# Substitutions in an antibody Fv against a hemerythrin-like protein

The target is a putative hemerythrin-like metal-binding protein from Rhodospirillales.

Target sequence: MTMIDWNPDFELGDDLIDSQHRQLLDLANFLIDAVDQHKEEQILKQAFDALLLYTQQHFKDEELLFEQRGCSKLEEHRKQHHVLEGEVRALWREDLLGFVDEMGQTLETWVLNRLIPHMTGEDQEAHVACRYI

Starting Fv, numbered sequentially along each chain: VH: EVKLQESGAELVKPGASVKLSCKASGYTITSHQLDWVKQRPGQGLEWIGNINTKGDKLNYNEKFKNKATLTVDTSSSTAYMQLSSLTSDDSAVYYCARLLVTGSDDDSEYTGFWGQGTSVTVSS VL: DIVMTQSQKFMSTSVGDRVSITCKASQNVRHFLSWYQQKPGKSPKPLIYWADRRYTGVPDRFTGSRSGTDFTLTISNVQSEDLADYFCEQDYSLPITFGAGTKLELK

Structure prediction before any mutation:
């Protein structure tokens, strides 16, 4: 298992952020499929590269939105993002150094256990607190 | 608090070897990587290599693979770098560093902690 | 090896100024670029990762940016404690490489 279906309950009501969350889910599903099919190392590296770029851009955009709206949870959310960024940066450097034997599985596990729960739980709670435009 | 304490300054003759140490405190060294970096005056920084602190994986910059040997003693939480066949070009400050953000804290004490540096002077 | 070029070895400034320090990569390193600050007799301190993300505790007057292979560290409202050497670092490809540094000095 197993692909993650988009759930309308994931929608936060911001076109950019919702689009980015859909792209994240597409990346997660691409990674799950690539790991399951034992795709080439280069394909897994490309997925990893895309994930890091997406994480950087998405987190920046979400923080800017929260700042523009004066959201009360902005600083808490920034800290959550910095923790997640640190985790995936560590995975990237370990992969660069050849210290991780099954990076595809490791990255998949991080996406499912860390990134997706942030998107579907913590982001929703923060956006509810920040509904005044 | 994570601290990296490096050994003291070294004055050595050309052709000798020296073994520098980097003692970690505030965490078990086997849970982190350590990098070694060379800095000559006015020359900026050169990455020498790193070691997985479980002691079983490492990388060297090709420039240093015949110069430096990295090891770890996990029982003392101490990493070592031996520099061999010293020349005046090896005169520098050598840092051990923990360069990566790890865990749930994004704190500069955890993510960019560098030792204080060890000065090596090779007198010809 | 990927060469990181900081073409300005020295920059003169005054307290309150805005300065920009540049770093150019010889190949595409994507956003895998960090900035460090080093004061005399001290070890480097990390400022920026991923080209434009500040480490916790780094003041907002430090901002990083990227345009292709050109990277810029901008310091707005320079303070006396900002007078230091600044280095870039790439970790996209081994070996990890650094710029030669730019020293920010008081006029």
């Amino acid at each position: 298992m197993t692909m993650i279906d988009w759930n309308p309950d994931f929608e936060l009501g911001d076109d950019l952020i919702d689009s980015q969350h859909r792209q994240l889910l597409d990346l997660a599903n691409f990674l799950i499929d690539a790991v399951d099919q034992h795709k080439e190392e280069q394909i897994l590296k490309q997925a990893f590269d895309a994930l890091l770029l997406y994480t950087q851009q998405h987190f920046k955009d979400e923080e800017l939105l929260f700042e523009q709206r004066g959201c009360s949870k902005l600083e808490e959310h920034r800290k959550q993002h910095h923790v997640l960024e640190g985790e995936v940066r560590a995975l990237w450097r370990e992969d660069l150094l050849g210290f991780v034997d099954e990076m595809g599985q490791t990255l998949e596990t991080w996406v499912l256990n860390r990134l997706i729960p942030h998107m579907t739980g913590e982001d929703q709670e923060a956006h509810v607190a920040c509904r005044y435009i | 608090e994570v601290k990296l304490q490096e050994s003291g300054a070294e004055l050595v003759k050309p052709g000798a070897s020296v073994k520098l140490s980097c003692k970690a405190s505030g965490y078990t060294i086997t849970s982190h990587q350590l990098d070694w970096v060379k800095q000559r005056p006015g020359q900026g920084l050169e990455w020498i290599g790193n070691i997985n602190t479980k002691g079983d994986k490492l990388n060297y910059n090709e420039k240093f693979k015949n110069k430096a040997t990295l090891t770890v003693d996990t029982s003392s939480s101490t990493a070592y770098m031996q520099l061999s066949s010293l020349t005046s070009d090896d005169s520098a400050v050598y840092y051990c560093a923990r360069l990566l953000v790890t865990g749930s804290d994004d704190d500069s004490e955890y993510t960019g902690f560098w030792g204080q540096g060890t000065s090596v002077t090779v007198s010809s | 090896d990927i060469v990181m070029t900081q073409s300005q070895k020295f920059m003169s400034t005054s307290v309150g100024d805005r300065v920009s320090i540049t770093c150019k990569a010889s190949q595409n390193v994507r956003h895998f670029l960090s900035w460090y600050q080093q004061k005399p007799g001290k070890s480097p301190k990390p400022l920026i990762y991923w080209a434009d993300r500040r480490y916790t505790g780094v003041p907002d007057r430090f901002t990083g940016s990227r345009s292709g292979t050109d990277f810029t560290l901008t310091i707005s409202n320079v303070q006396s404690e900002d007078l230091a050497d600044y280095f870039c670092e790439q970790d996209y490809s081994l070996p990890i490489t650094f710029g030669a540094g730019t020293k920010l000095e008081l006029k």

All structures and outcomes here are computed rather than measured, and real binding may differ.

1. Heavy G103→R is, in summary, a large predicted setback. The glycine, in CDR-H3, only grazes target V83, and with arginine the Fv has no reliable placement. A positive charge may be unwelcome beside that hydrophobic side chain. The starting design remains the template.

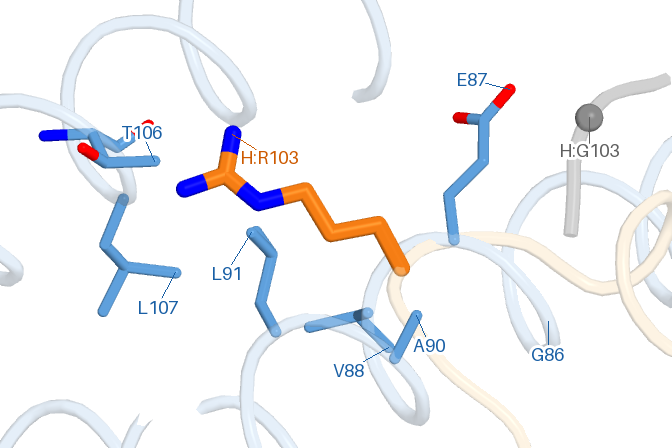
Heavy G103→R overlaid on the template's pose near target G86, E87 and A90, with the old residue gray, the new one orange and the target blue. In every panel, a dashed line is a polar contact in that particular model; a bond that most other predictions lack is treated as absent in the text.

2. For light F32→E, the predicted verdict is a loss. The CDR-L1 phenylalanine lies against target L52 and W92, whereas glutamate keeps W92 and forms salt bridges to target R89 and R93. The Fv shifts, gaining contacts with target H82 and G86 but giving up others with L52, L97 and F99. The new charge pairs apparently do not repay that rearrangement, and the template stands.

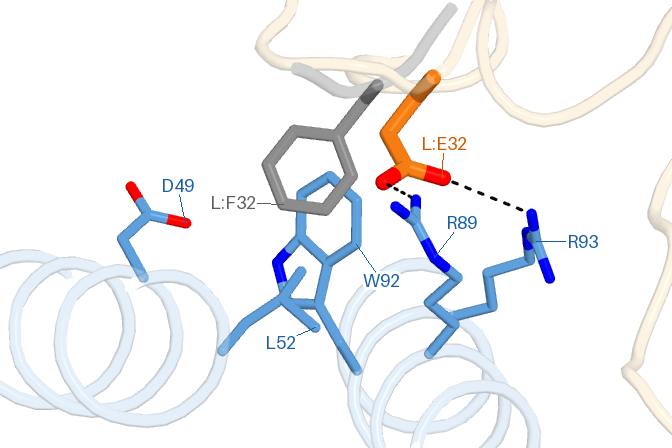
Light F32→E with target L52, R89, W92 and R93.

3. Light T56→Q makes essentially no difference to modelled complex formation. Either side chain merely brushes target H82 from CDR-L2, as suits a position on the rim. The substitution is not kept.

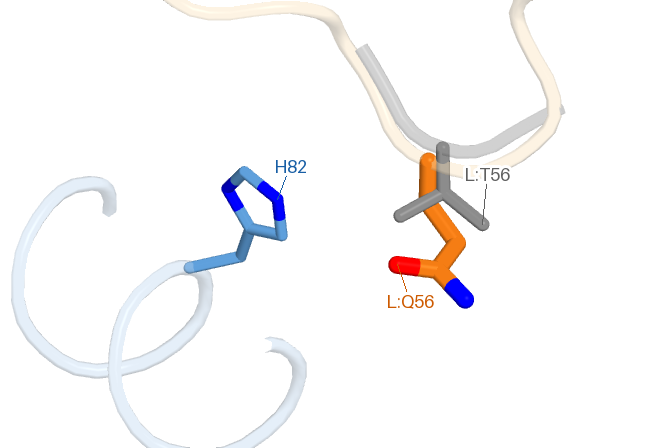
Light T56→Q beside target H82.

4. Heavy L58→I / heavy V101→A / light D52→G adds up to a large predicted setback, with no dependable pose. The original heavy residues make only glancing contacts, but light D52 in CDR-L2 hydrogen-bonds to target Q56 and pairs with target K60. Losing that carboxylate is a plausible cause, though this mutant does not isolate it.

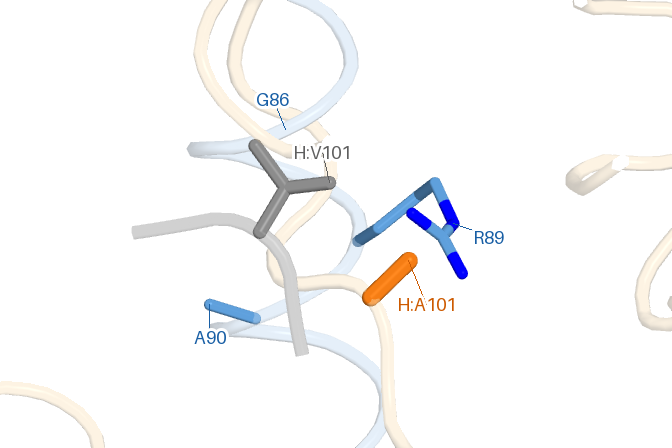
Heavy V101→A overlaid on the template's pose near target G86, R89 and A90.

5. On light H31→K, the computed verdict is a severe loss. The CDR-L1 histidine rests on target L52, L53 and Q56, and the lysine mutant cannot be placed with confidence. This partly hydrophobic helical surface probably prefers a compact ring to a flexible, charged chain.

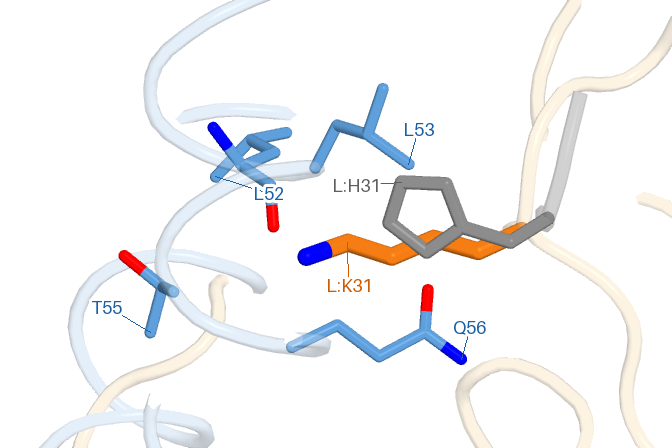
Light H31→K overlaid on the template's pose near target L52, L53, T55 and Q56.

6. Light F32→I brings a gain in predicted complex formation. Where phenylalanine packs against target L52 and W92, isoleucine hardly reaches them, so the contacts do not explain the result. A smaller side chain that stays nonpolar may let its neighbours settle more comfortably. This mutant becomes the template.

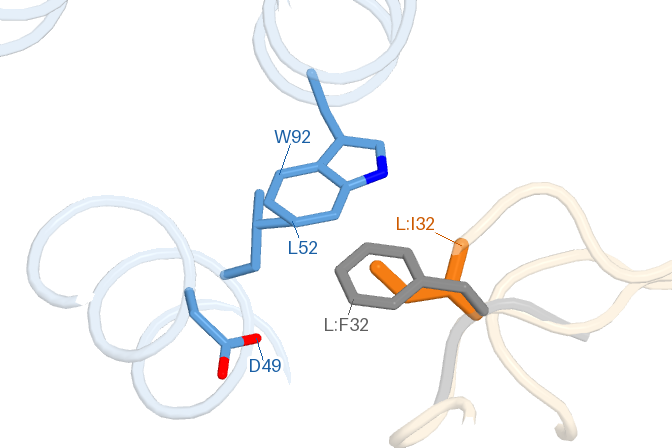
Light F32→I with target D49, L52 and W92.

7. Heavy S31→Y / light S34→I / light R53→M amounts to a major predicted setback and leaves no convincing pose. Neither serine touches the target consistently, while light R53 in CDR-L2 forms salt bridges to target E63 and E85. Methionine cannot replace those, although added bulk at the serine positions could also contribute.

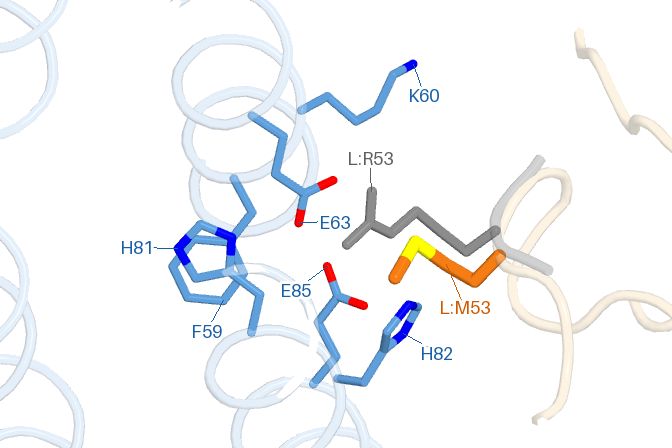
Light R53→M overlaid on the template's pose near target K60, E63 and E85.

8. For heavy L100→I / light D52→N / light R53→H, the modelled verdict is a large loss, and the placement is uncertain. In the template, heavy L100 lies against target R89, A90 and R93, while light D52 and R53 complement the charges of target K60, E63 and E85. Largely neutralizing that pair may be the problem, but the reshaped CDR-H3 side chain cannot be excluded.

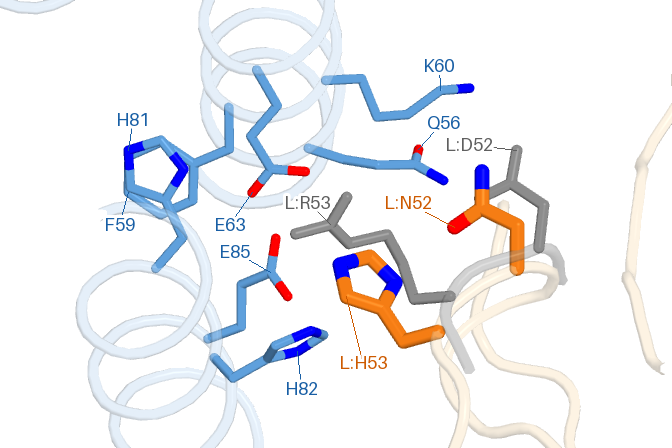
Light D52→N / light R53→H overlaid on the template's pose near target Q56, K60, E63 and E85.

9. Heavy N52→M / heavy L100→V / light I32→L sharply reduces predicted complex formation, with no trustworthy pose. Heavy N52 in CDR-H2 normally meets target F99, and light I32 skims target L52 and W92. Valine may be too short to span target R89, A90 and R93 as heavy L100 does, but the effects cannot be separated.

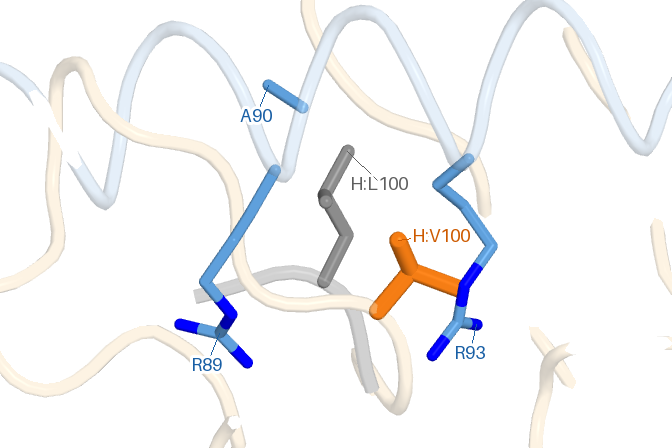
Heavy L100→V overlaid on the template's pose near target R89, A90 and R93.

10. Light Y55→F comes out as a predicted setback. This CDR-L2 tyrosine hydrogen-bonds to target R89, which phenylalanine only grazes. Since just the hydroxyl is removed, that bond very likely matters, and the template keeps its tyrosine.

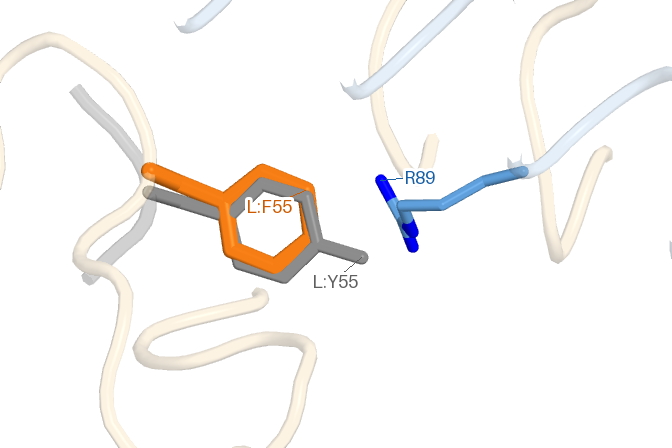
Light Y55→F beside target R89.

11. On heavy T102→H / light Y49→S / light W50→H, the computed verdict is a steep loss. Heavy T102 sits on target G86, and light Y49, a framework residue, hydrogen-bonds to target H82 and E85. Light W50 covers a broad patch including target L52, Q56, V88 and R89. The mutant has no reliable pose, plausibly because shrinking both aromatics removes so much packing, though no substitution is tested alone.

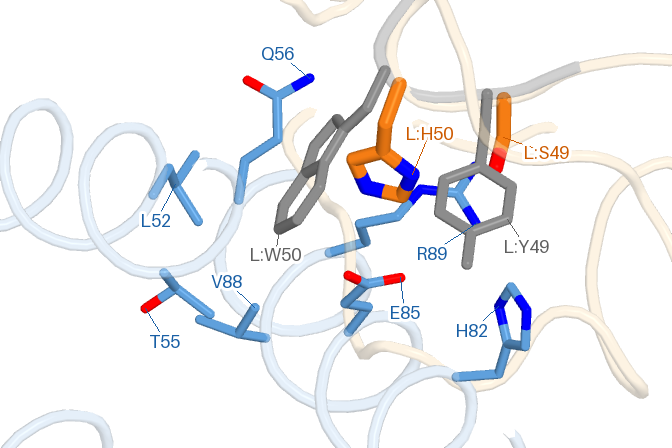
Light Y49→S / light W50→H overlaid on the template's pose near target Q56, H82, E85 and R89.

12. Light R53→K causes a large loss in modelled complex formation. Lysine keeps the salt bridge to target E85 but not to E63, and lies against target Q56 instead of K60. Nearby, light Y49 lets go of target E85, and light D52 stops packing against target K60. Charge alone seems insufficient: arginine's longer reach and broad guanidinium group probably let it hold both glutamates.

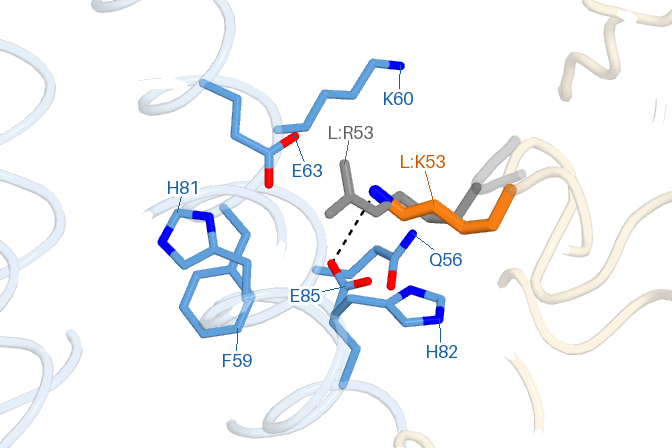
Light R53→K with target Q56, K60, E63 and E85.

13. Heavy N59→M / heavy G103→Y / heavy D106→E is, taken together, a predicted improvement. Heavy M59 in CDR-H2 gives up a hydrogen bond to the backbone of target L97 but packs against both L97 and F99. Heavy Y103 rests on target K79, H82 and V83, where glycine offered almost nothing, so the earlier arginine result is unlikely to reflect bulk alone. Heavy 106 makes no steady contact in either form.
Elsewhere, heavy W47 gains target L97 and light Y92 gains target D49, while heavy Q33 leaves target L97 and heavy K57 loses its hydrogen bond to target F99. The added packing is a reasonable explanation, but no single substitution can take the credit. All three pass into the template.

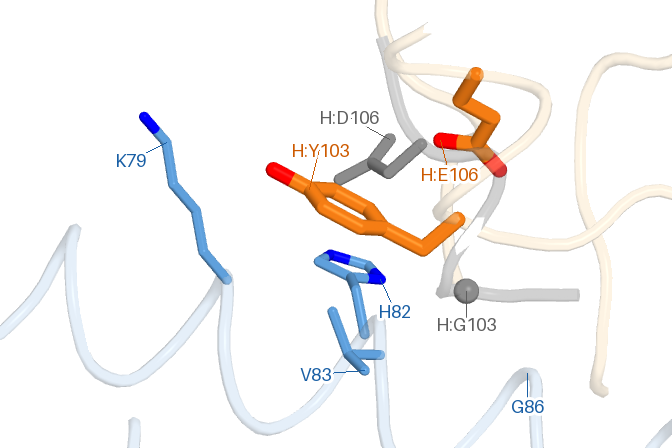
Heavy G103→Y / heavy D106→E with target K79, H82, V83 and G86.

14. For heavy Q33→F / light I32→F / light R53→K, the predicted verdict is a large loss, without a dependable pose. Heavy Q33 in CDR-H1 touches target F99 and hydrogen-bonds to target E94, a bond phenylalanine cannot make. However, both light substitutions bring back residues already disfavored in single comparisons, so the glutamine's own importance is unresolved.

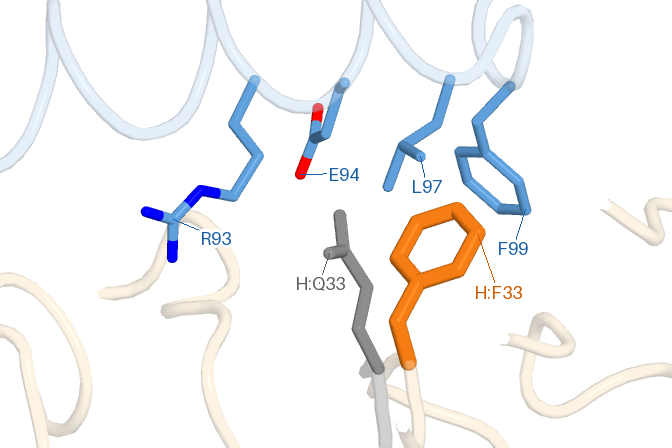
Heavy Q33→F with target R93, E94, L97 and F99.

15. Heavy Q33→F / heavy K57→I / light D52→S greatly weakens predicted complex formation, and the Fv cannot be placed reliably. The mutant removes the polar partners of target E94 and K60 and replaces the CDR-H2 lysine lying against target F99. Any of these could contribute, and the template is unchanged.

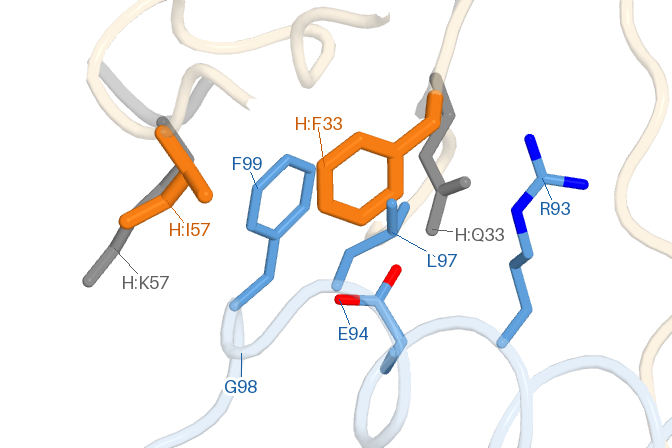
Heavy Q33→F / heavy K57→I overlaid on the template's pose near target E94, L97 and F99.

The best design overall is mutant 13, carrying heavy N59→M / heavy G103→Y / heavy D106→E / light F32→I. It is predicted to be far better than the start, and its interface is modelled with confidence.

Final sequence: VH: EVKLQESGAELVKPGASVKLSCKASGYTITSHQLDWVKQRPGQGLEWIGNINTKGDKLMYNEKFKNKATLTVDTSSSTAYMQLSSLTSDDSAVYYCARLLVTYSDEDSEYTGFWGQGTSVTVSS VL: DIVMTQSQKFMSTSVGDRVSITCKASQNVRHILSWYQQKPGKSPKPLIYWADRRYTGVPDRFTGSRSGTDFTLTISNVQSEDLADYFCEQDYSLPITFGAGTKLELK

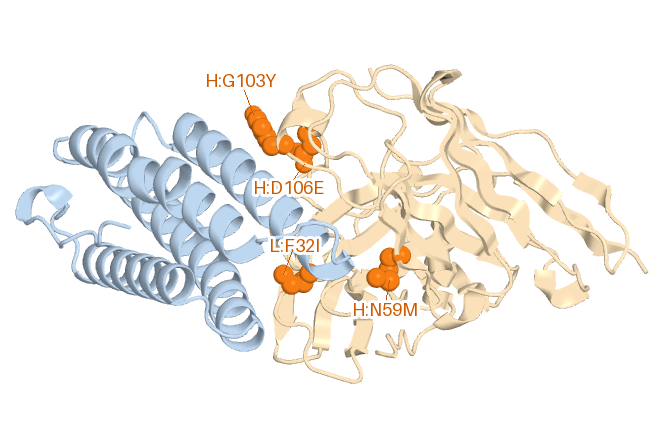
The whole final complex, with the target pale blue, the binder pale orange and the side chains that differ from the start as orange spheres.

Against this target, the predictions favor precise polar matching around CDR-L2. The clearest cases are arginine at light 53 for target E63 and E85, and tyrosine at light 55 for target R89. Light D52 opposite target K60 and the aromatics light Y49 and W50 also look worth keeping, although they are changed only in combinations. Near target L52 and W92, histidine is preferred to lysine at light 31, and isoleucine to phenylalanine or glutamate at light 32.

On the heavy chain, the predictions favor hydrophobic and aromatic packing, again on evidence from combined substitutions: heavy L100 against target R89, A90 and R93, heavy M59 against target L97 and F99, and heavy Y103 against target K79, H82 and V83. They argue against adding the charges tried at heavy 103, light 31 and light 32, and against assuming that conservative swaps, such as arginine to lysine or tyrosine to phenylalanine, are harmless in the CDR-L2 network.